Engineer: The target is alkyl hydroperoxide reductase, an enzyme that breaks down peroxides. Its sequence is: MANLKIGDRVIPFTLPGVDDKNHSLSDYVDAQALAVIFSCNHCPYVRAWEDRMVQIQADYADRGVQFLVINSNDVNRYPDDSFPKMKVRAEEKNFNFPYLFDESQEIPRLYGAERTPEVFLFDSSGVLQYHGAIDDHYDNPSEVKVLYLRDALDAVLAGETPLVQETTPVGCTIKWK

The starting design is a 70-residue helical minibinder: DEEIYDFLNEEELSLFNELEDYMEMLEEELKNNGDDPNGPSEVSREAIIKRIEEIFERLMKKIIERLFSQ

Co-folded model of the target and the binder:
């Protein structure tokens, strides 16, 4: 299984979202930047970063940034990640991005994703410009020193290459079937 | 593995899965060394351990209540 590398093209998908609509990557071809983020409901790393995911989407939406957040976990072993519970979580946390369910687990295999949360940021041409964590400190926002995703977004929106294009994702392992 | 999955009801399985995740978090924190006086690792480890203890107590309480009520 080949991992996406900086410079690779986004891999298309169509997945059901908590809004009961299918979301295709082609629905977002006009985005100035597209962040595909692997996530889930139950992971404490995800829970620690969720408010920041919502805030970053809000801060960048008017400049054409779109998050697409994907849960690929095995819902039989992890029923808290089930599609009905994804809907509850999205409502409780006021998610302002599509929250999509990948039952087949095909998408993280194609992307080479291993963790939640794990970020893949693409520019307006669909080229991977940043891969890694949201920032450098999951458990306390006040102790963040480097805003990895925000810095990468700012560079991409300016038509520049991010200074830091890769970091190591910190998170739970994706729960494979 | 499959035996614990079959033994626990959904609420208990949720707590067990949460417990497993925090144990994984602790394992990762222990790999990063506890000797850095300026790092957050000591405080983070204590918080993780406390959370593990809380989840374990809740899980055991739920299991005991279910078995006792049988």

Where does it sit?

Analyst: Mainly against target residues H42 to R47 and R77 to D80, with further contacts around Y138, D139, C172 and K175. All structures and outcomes here are computed predictions, assessed at the interface rather than measured. Each round mutates the baseline, meaning the best design so far.

Engineer: The first round pairs M25K with P40Y. Binder M25, in helix 2, rests against target P44, Y45 and Y138, and the binder's loop residue P40 against target H137. Is the pair likely to strengthen binding?

Analyst: No, it is predicted to weaken it, so the baseline stays. The variant cannot be placed reliably. A charged lysine may suit that proline and tyrosine patch poorly, but P40Y could also be responsible.

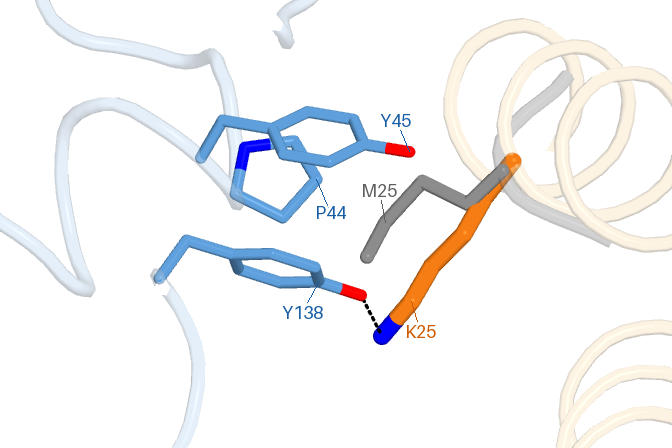
M25K beside target P44, Y45 and Y138, with the old side chain gray, the new one orange and target residues blue. The close-ups each come from a single predicted structure, whose polar contacts are dashed; the text counts only contacts that most of the models share.

Engineer: Binder Y5, in helix 1, lies against target R77. Does Y5L make the binder bind better?

Analyst: Yes, predicted binding goes up, and Y5L enters the baseline. The leucine only grazes target N76 and R77, but R77 gains a hydrogen bond with binder N17 and a salt bridge with binder E20. The smaller side chain may, in this setting, let the arginine reach those partners.

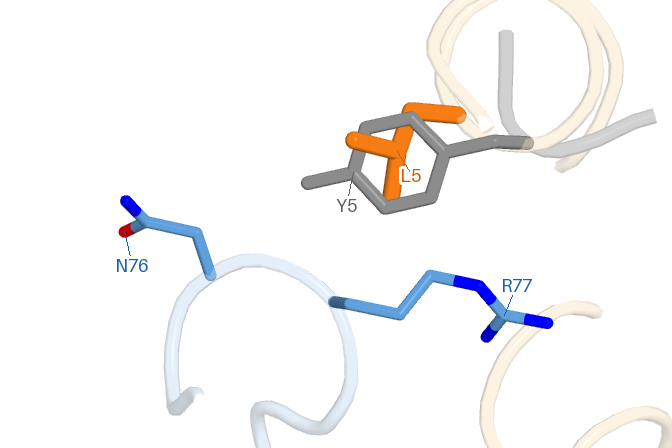
Y5L with target N76 and R77.

Engineer: Now L5Y with V43R. Binder L5 grazes target N76 and R77, while V43, in helix 3, has no lasting contact. Stronger or weaker?

Analyst: Weaker, by prediction, so neither is kept. Y5 packs against and hydrogen-bonds to target R77, and R43 forms a salt bridge with target E143. These added contacts don't explain the decline, though undoing the previous mutation may be enough to.

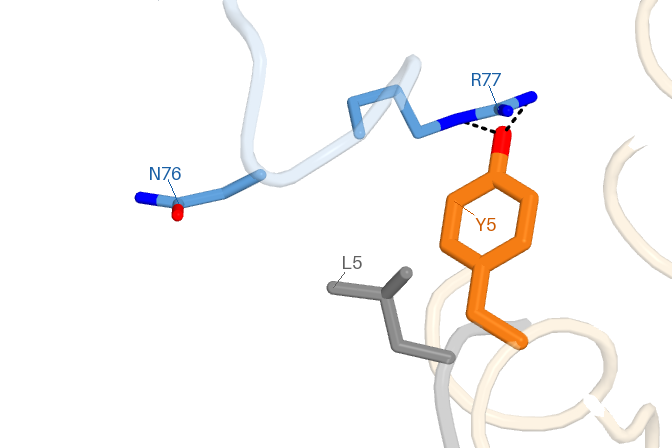
L5Y with target N76 and R77.

Engineer: Binder N17, in helix 2, hydrogen-bonds to target R77, backbone included, and leans on Y78. Binder S44, in helix 3, has no stable contact in this baseline. Is the interaction likely to be reinforced by N17H with S44Q?

Analyst: No, it is predicted to be badly undermined, and both are dropped. No dependable binding arrangement emerges. The histidine ring may be too bulky so near the target's backbone, although its effect can't be separated from that of S44Q.

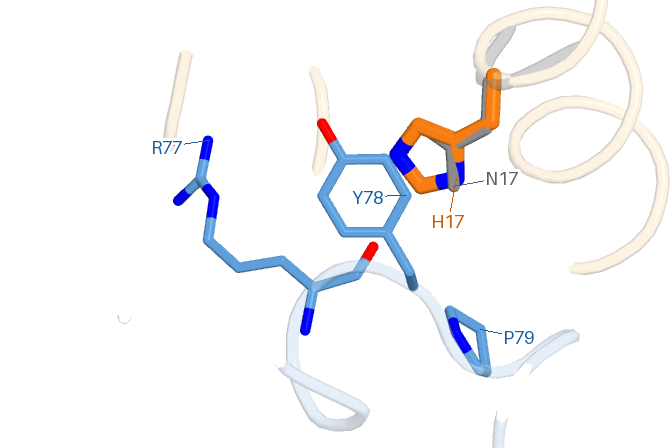
N17H with target R77, Y78 and P79.

Engineer: In helix 2, S14 hydrogen-bonds to target D80. D21 hydrogen-bonds to target H42, touches P44 and C172, and forms a salt bridge with K175. Do S14I and D21G together make this a weaker binder?

Analyst: No, a stronger one in the prediction, and both join the baseline. I14 lies against target P79 and D80, while G21 just brushes P44 and C172. The binder shifts: its E10 meets target P79, L13 meets R77, and E18 pairs with R47. It loses the salt bridges from E10 to target K85 and E28 to target R115, plus E24's hydrogen bond to target T173. Nonpolar surface at 14 and less bulk at 21 may let the helix settle better, but neither mutation can be credited alone.

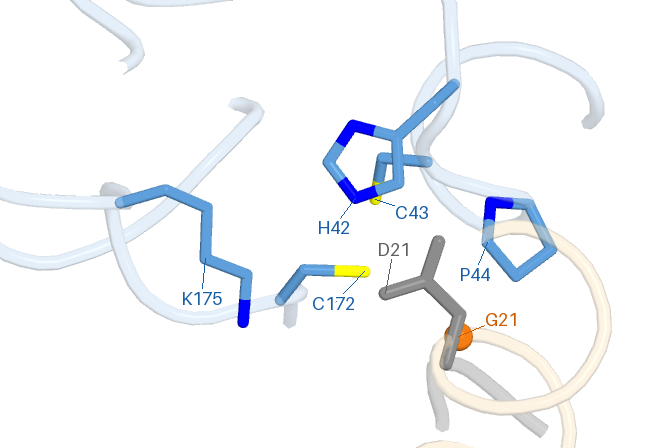
D21G with target H42, C43, P44, C172 and K175.

Engineer: Binder E28, in helix 2, makes only glancing contact with target Y45. What is the expected affinity change for E28H?

Analyst: None to speak of is expected, so E28 stays. The histidine rests on target V170, apparently adding too little to matter here.

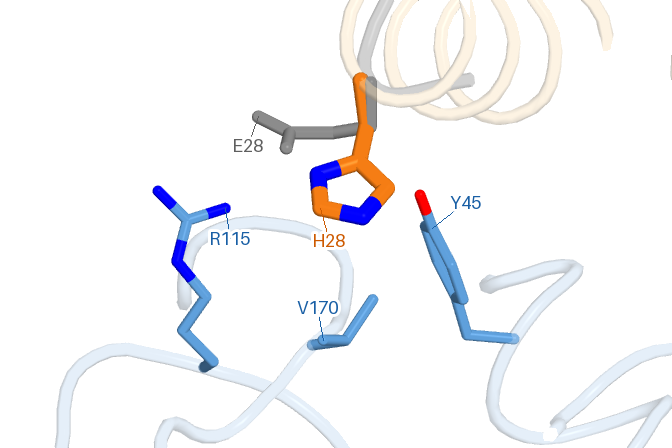
E28H with target Y45, R115 and V170.

Engineer: D1, at the binder's N-terminus, has no consistent target partner. Is D1S likely to strengthen binding?

Analyst: No, it is predicted to be neutral and isn't kept. Serine finds no partner either, which probably explains why.

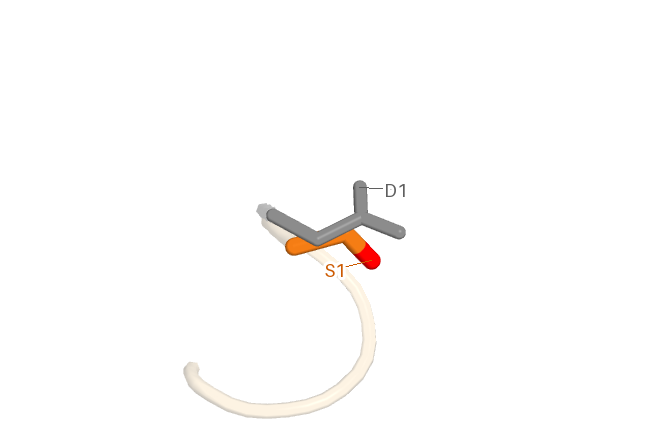
D1S, with no target residue near enough to draw.

Engineer: Binder N17 still hydrogen-bonds to target R77 and leans on Y78. Does N17L improve binding?

Analyst: No, modelled binding is far worse, and the baseline stands. The variant has no trustworthy placement. Leucine's side chain cannot hydrogen-bond yet still needs room, so it may crowd the target loop while offering nothing in return.

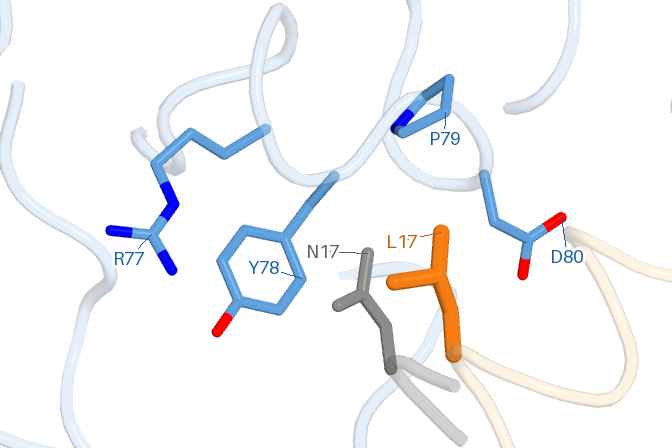
N17L with target R77, Y78, P79 and D80.

Engineer: Binder L5 now sits against target R77. Pick the word for L5Y alone on this baseline: stronger or weaker?

Analyst: Neither; predicted binding is about equal, so L5 remains. Tyrosine also sits against R77. That arginine loses a hydrogen bond with binder N17 and its salt bridge with binder E20, while E20 gains packing against target Y78. The changes may roughly cancel.

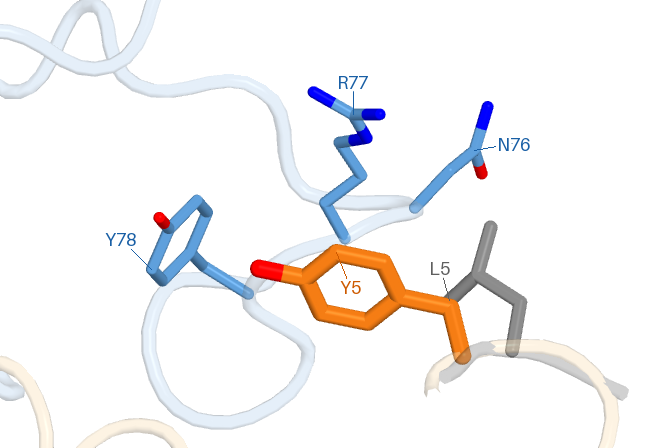
L5Y with target N76, R77 and Y78.

Engineer: Suppose L5Y comes with R51K. Binder L5 touches target R77, and R51, in helix 3, has no regular contact. Is the interaction likely to be reinforced?

Analyst: No, the prediction leaves it as is, and neither is adopted. Y5 lies against R77, which loses its packing with binder L13, a hydrogen bond with N17 and the salt bridge with E20. K51 keeps the positive charge and still has no partner, so it probably matters little.

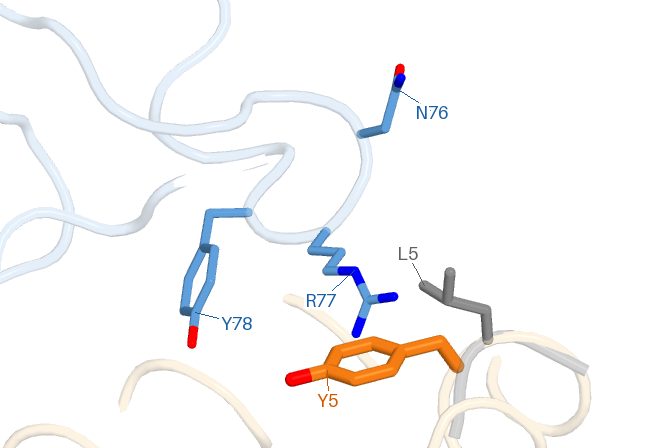
L5Y beside target N76, R77 and Y78.

Engineer: This round combines N17I and E24H. Binder N17 engages target R77 and Y78, while E24, also in helix 2, touches target C172 and forms a salt bridge with K175. Does the pair make a weaker binder?

Analyst: Yes, far weaker as computed, so both are discarded. There is no reliable placement to read contacts from. Isoleucine branches close to the backbone and may crowd the target, and histidine would be a poor substitute in the salt bridge. Either or both could be responsible.

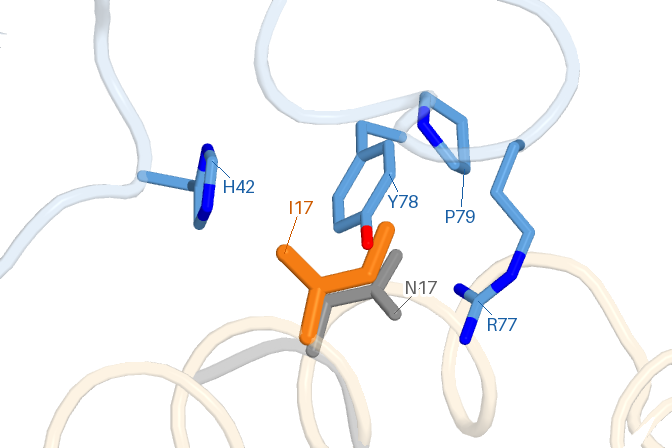
N17I, overlaid on the earlier design's pose, with target H42, R77, Y78 and P79.

Engineer: Take N17S with E29W. Binder N17 has those same contacts, and E29, in helix 2, hydrogen-bonds to target Y138 while lying near the similarly charged D139. What affinity change is expected?

Analyst: A decrease is expected, so the baseline holds. S17 retains the bond to target R77's backbone and the contact with Y78. W29 has no lasting contact, though binder P40 now meets target Y138. Losing E29's hydrogen bond may outweigh any relief of charge repulsion, but serine's reduced bonding could contribute too.

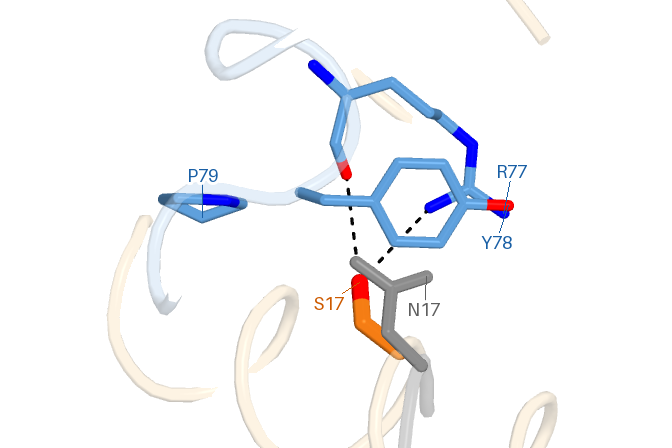
N17S with target R77, Y78 and P79.

Engineer: Binder E20, in helix 2, has a salt bridge to target R77 and a hydrogen bond to Y78. Is E20Q likely to strengthen binding?

Analyst: No, the prediction is that it weakens it, so E20 stays. Glutamine holds neither partner, and R77 also loses its packing with binder L13 and a hydrogen bond with N17. Since glutamine is about the same size, the negative charge is probably what helps hold the arginine in place.

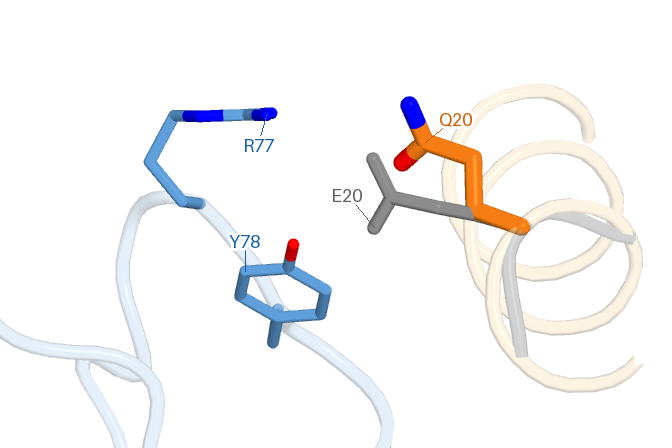
E20Q with target R77 and Y78.

Engineer: Back to binder N17, hydrogen-bonded to target R77 and resting on Y78. Does N17G make the binder bind better?

Analyst: Yes, computed binding goes up, and N17G joins the baseline. Glycine only skims target H42 and Y78. Binder E20 gains packing against Y78 and E24 a hydrogen bond to target T173, while L13 loses touch with target R77. Removing the side chain may let the helix nestle in, repaying the lost bonds. That fits the poor results with histidine, leucine and isoleucine, while serine's result is clouded by E29W.

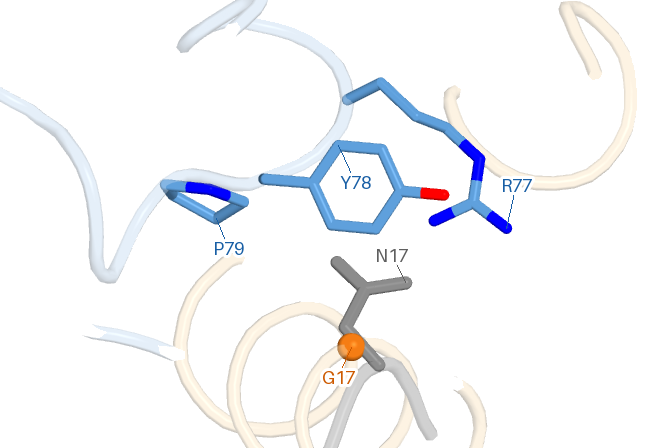
N17G with target R77, Y78 and P79.

Engineer: Now E28H with S44L. Binder E28 brushes target Y45, and S44 currently hydrogen-bonds to target D139. Which word fits, stronger or weaker?

Analyst: Stronger, as modelled, and both are carried forward. H28 rests on target V170 and L44 against D139. E28H alone is neutral on an earlier baseline, which hints at S44L or the combination, but S44L is never tested alone. Broader packing may be the benefit, although leucine beside an aspartate is no obvious chemical match.

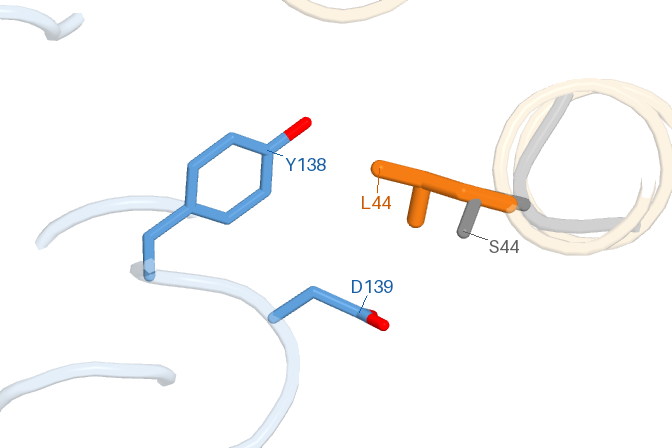
S44L with target Y138 and D139.

Engineer: In this baseline, binder L5 still lies against target R77. Is L5Y likely to reinforce the interaction here?

Analyst: No, it is predicted to stay about as it is, and leucine is retained. Y5 touches R77 and hydrogen-bonds to target Y78, but R77 loses its packing with binder F16 and its salt bridge with E20. It looks like an even trade.

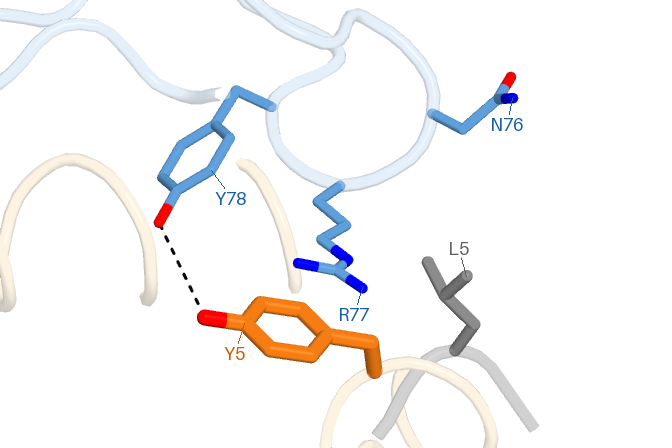
L5Y near target N76, R77 and Y78.

Engineer: Binder E2, in helix 1, has no persistent target contact. Does E2D make this a weaker binder?

Analyst: No, predicted binding is essentially unchanged, and E2 stays. Aspartate carries the same charge and also lacks a partner, so the interface probably feels little difference.

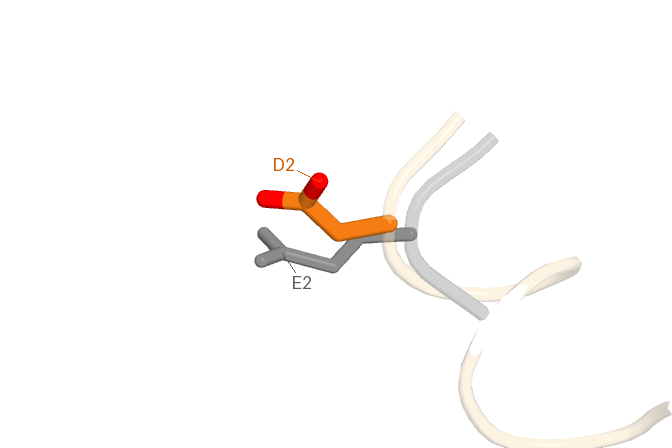
E2D, with no target residue near enough to draw.

Engineer: Which design comes out best overall?

Analyst: The one carrying Y5L, S14I, N17G, D21G, E28H and S44L. Its predicted binding is far better than the starting design's, and its interface is modelled with confidence. Its sequence is: DEEILDFLNEEELILFGELEGYMEMLEHELKNNGDDPNGPSEVLREAIIKRIEEIFERLMKKIIERLFSQ

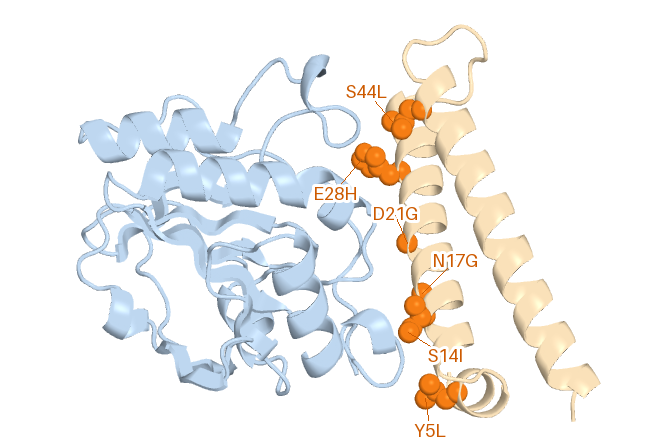
The whole final complex, with the target pale blue, the binder pale orange and side chains that differ from the start as orange spheres.

Engineer: So what does this target want from a binder?

Analyst: The predictions favor an interface carried by helix 2, with acidic side chains facing the target's basic ones: binder E20 at R77, E18 at R47 and E24 at K175. Of these, only E20 is tested alone. It also hydrogen-bonds to target Y78, as binder E24 does to T173 and E29 to Y138.

Nonpolar or aromatic side chains supply much of the packing. Binder L13 and I14 cover target P79, Y22 and M25 cover P44, and M25 also reaches Y45 and Y138. Binder I4, L5 and F16 flank target R77, with tyrosine about as good at position 5 in later baselines. Binder H28 and L44, favored as a pair, meet target V170 and D139.

The predictions also favor leaving room, with glycine at binder position 17 and, alongside I14, at 21, even at the cost of hydrogen bonds. They argue against bulk at 17 and against neutralizing E20. With less certainty, since those mutations come in pairs, they also discourage putting a charge at 25 or replacing E24 or E29.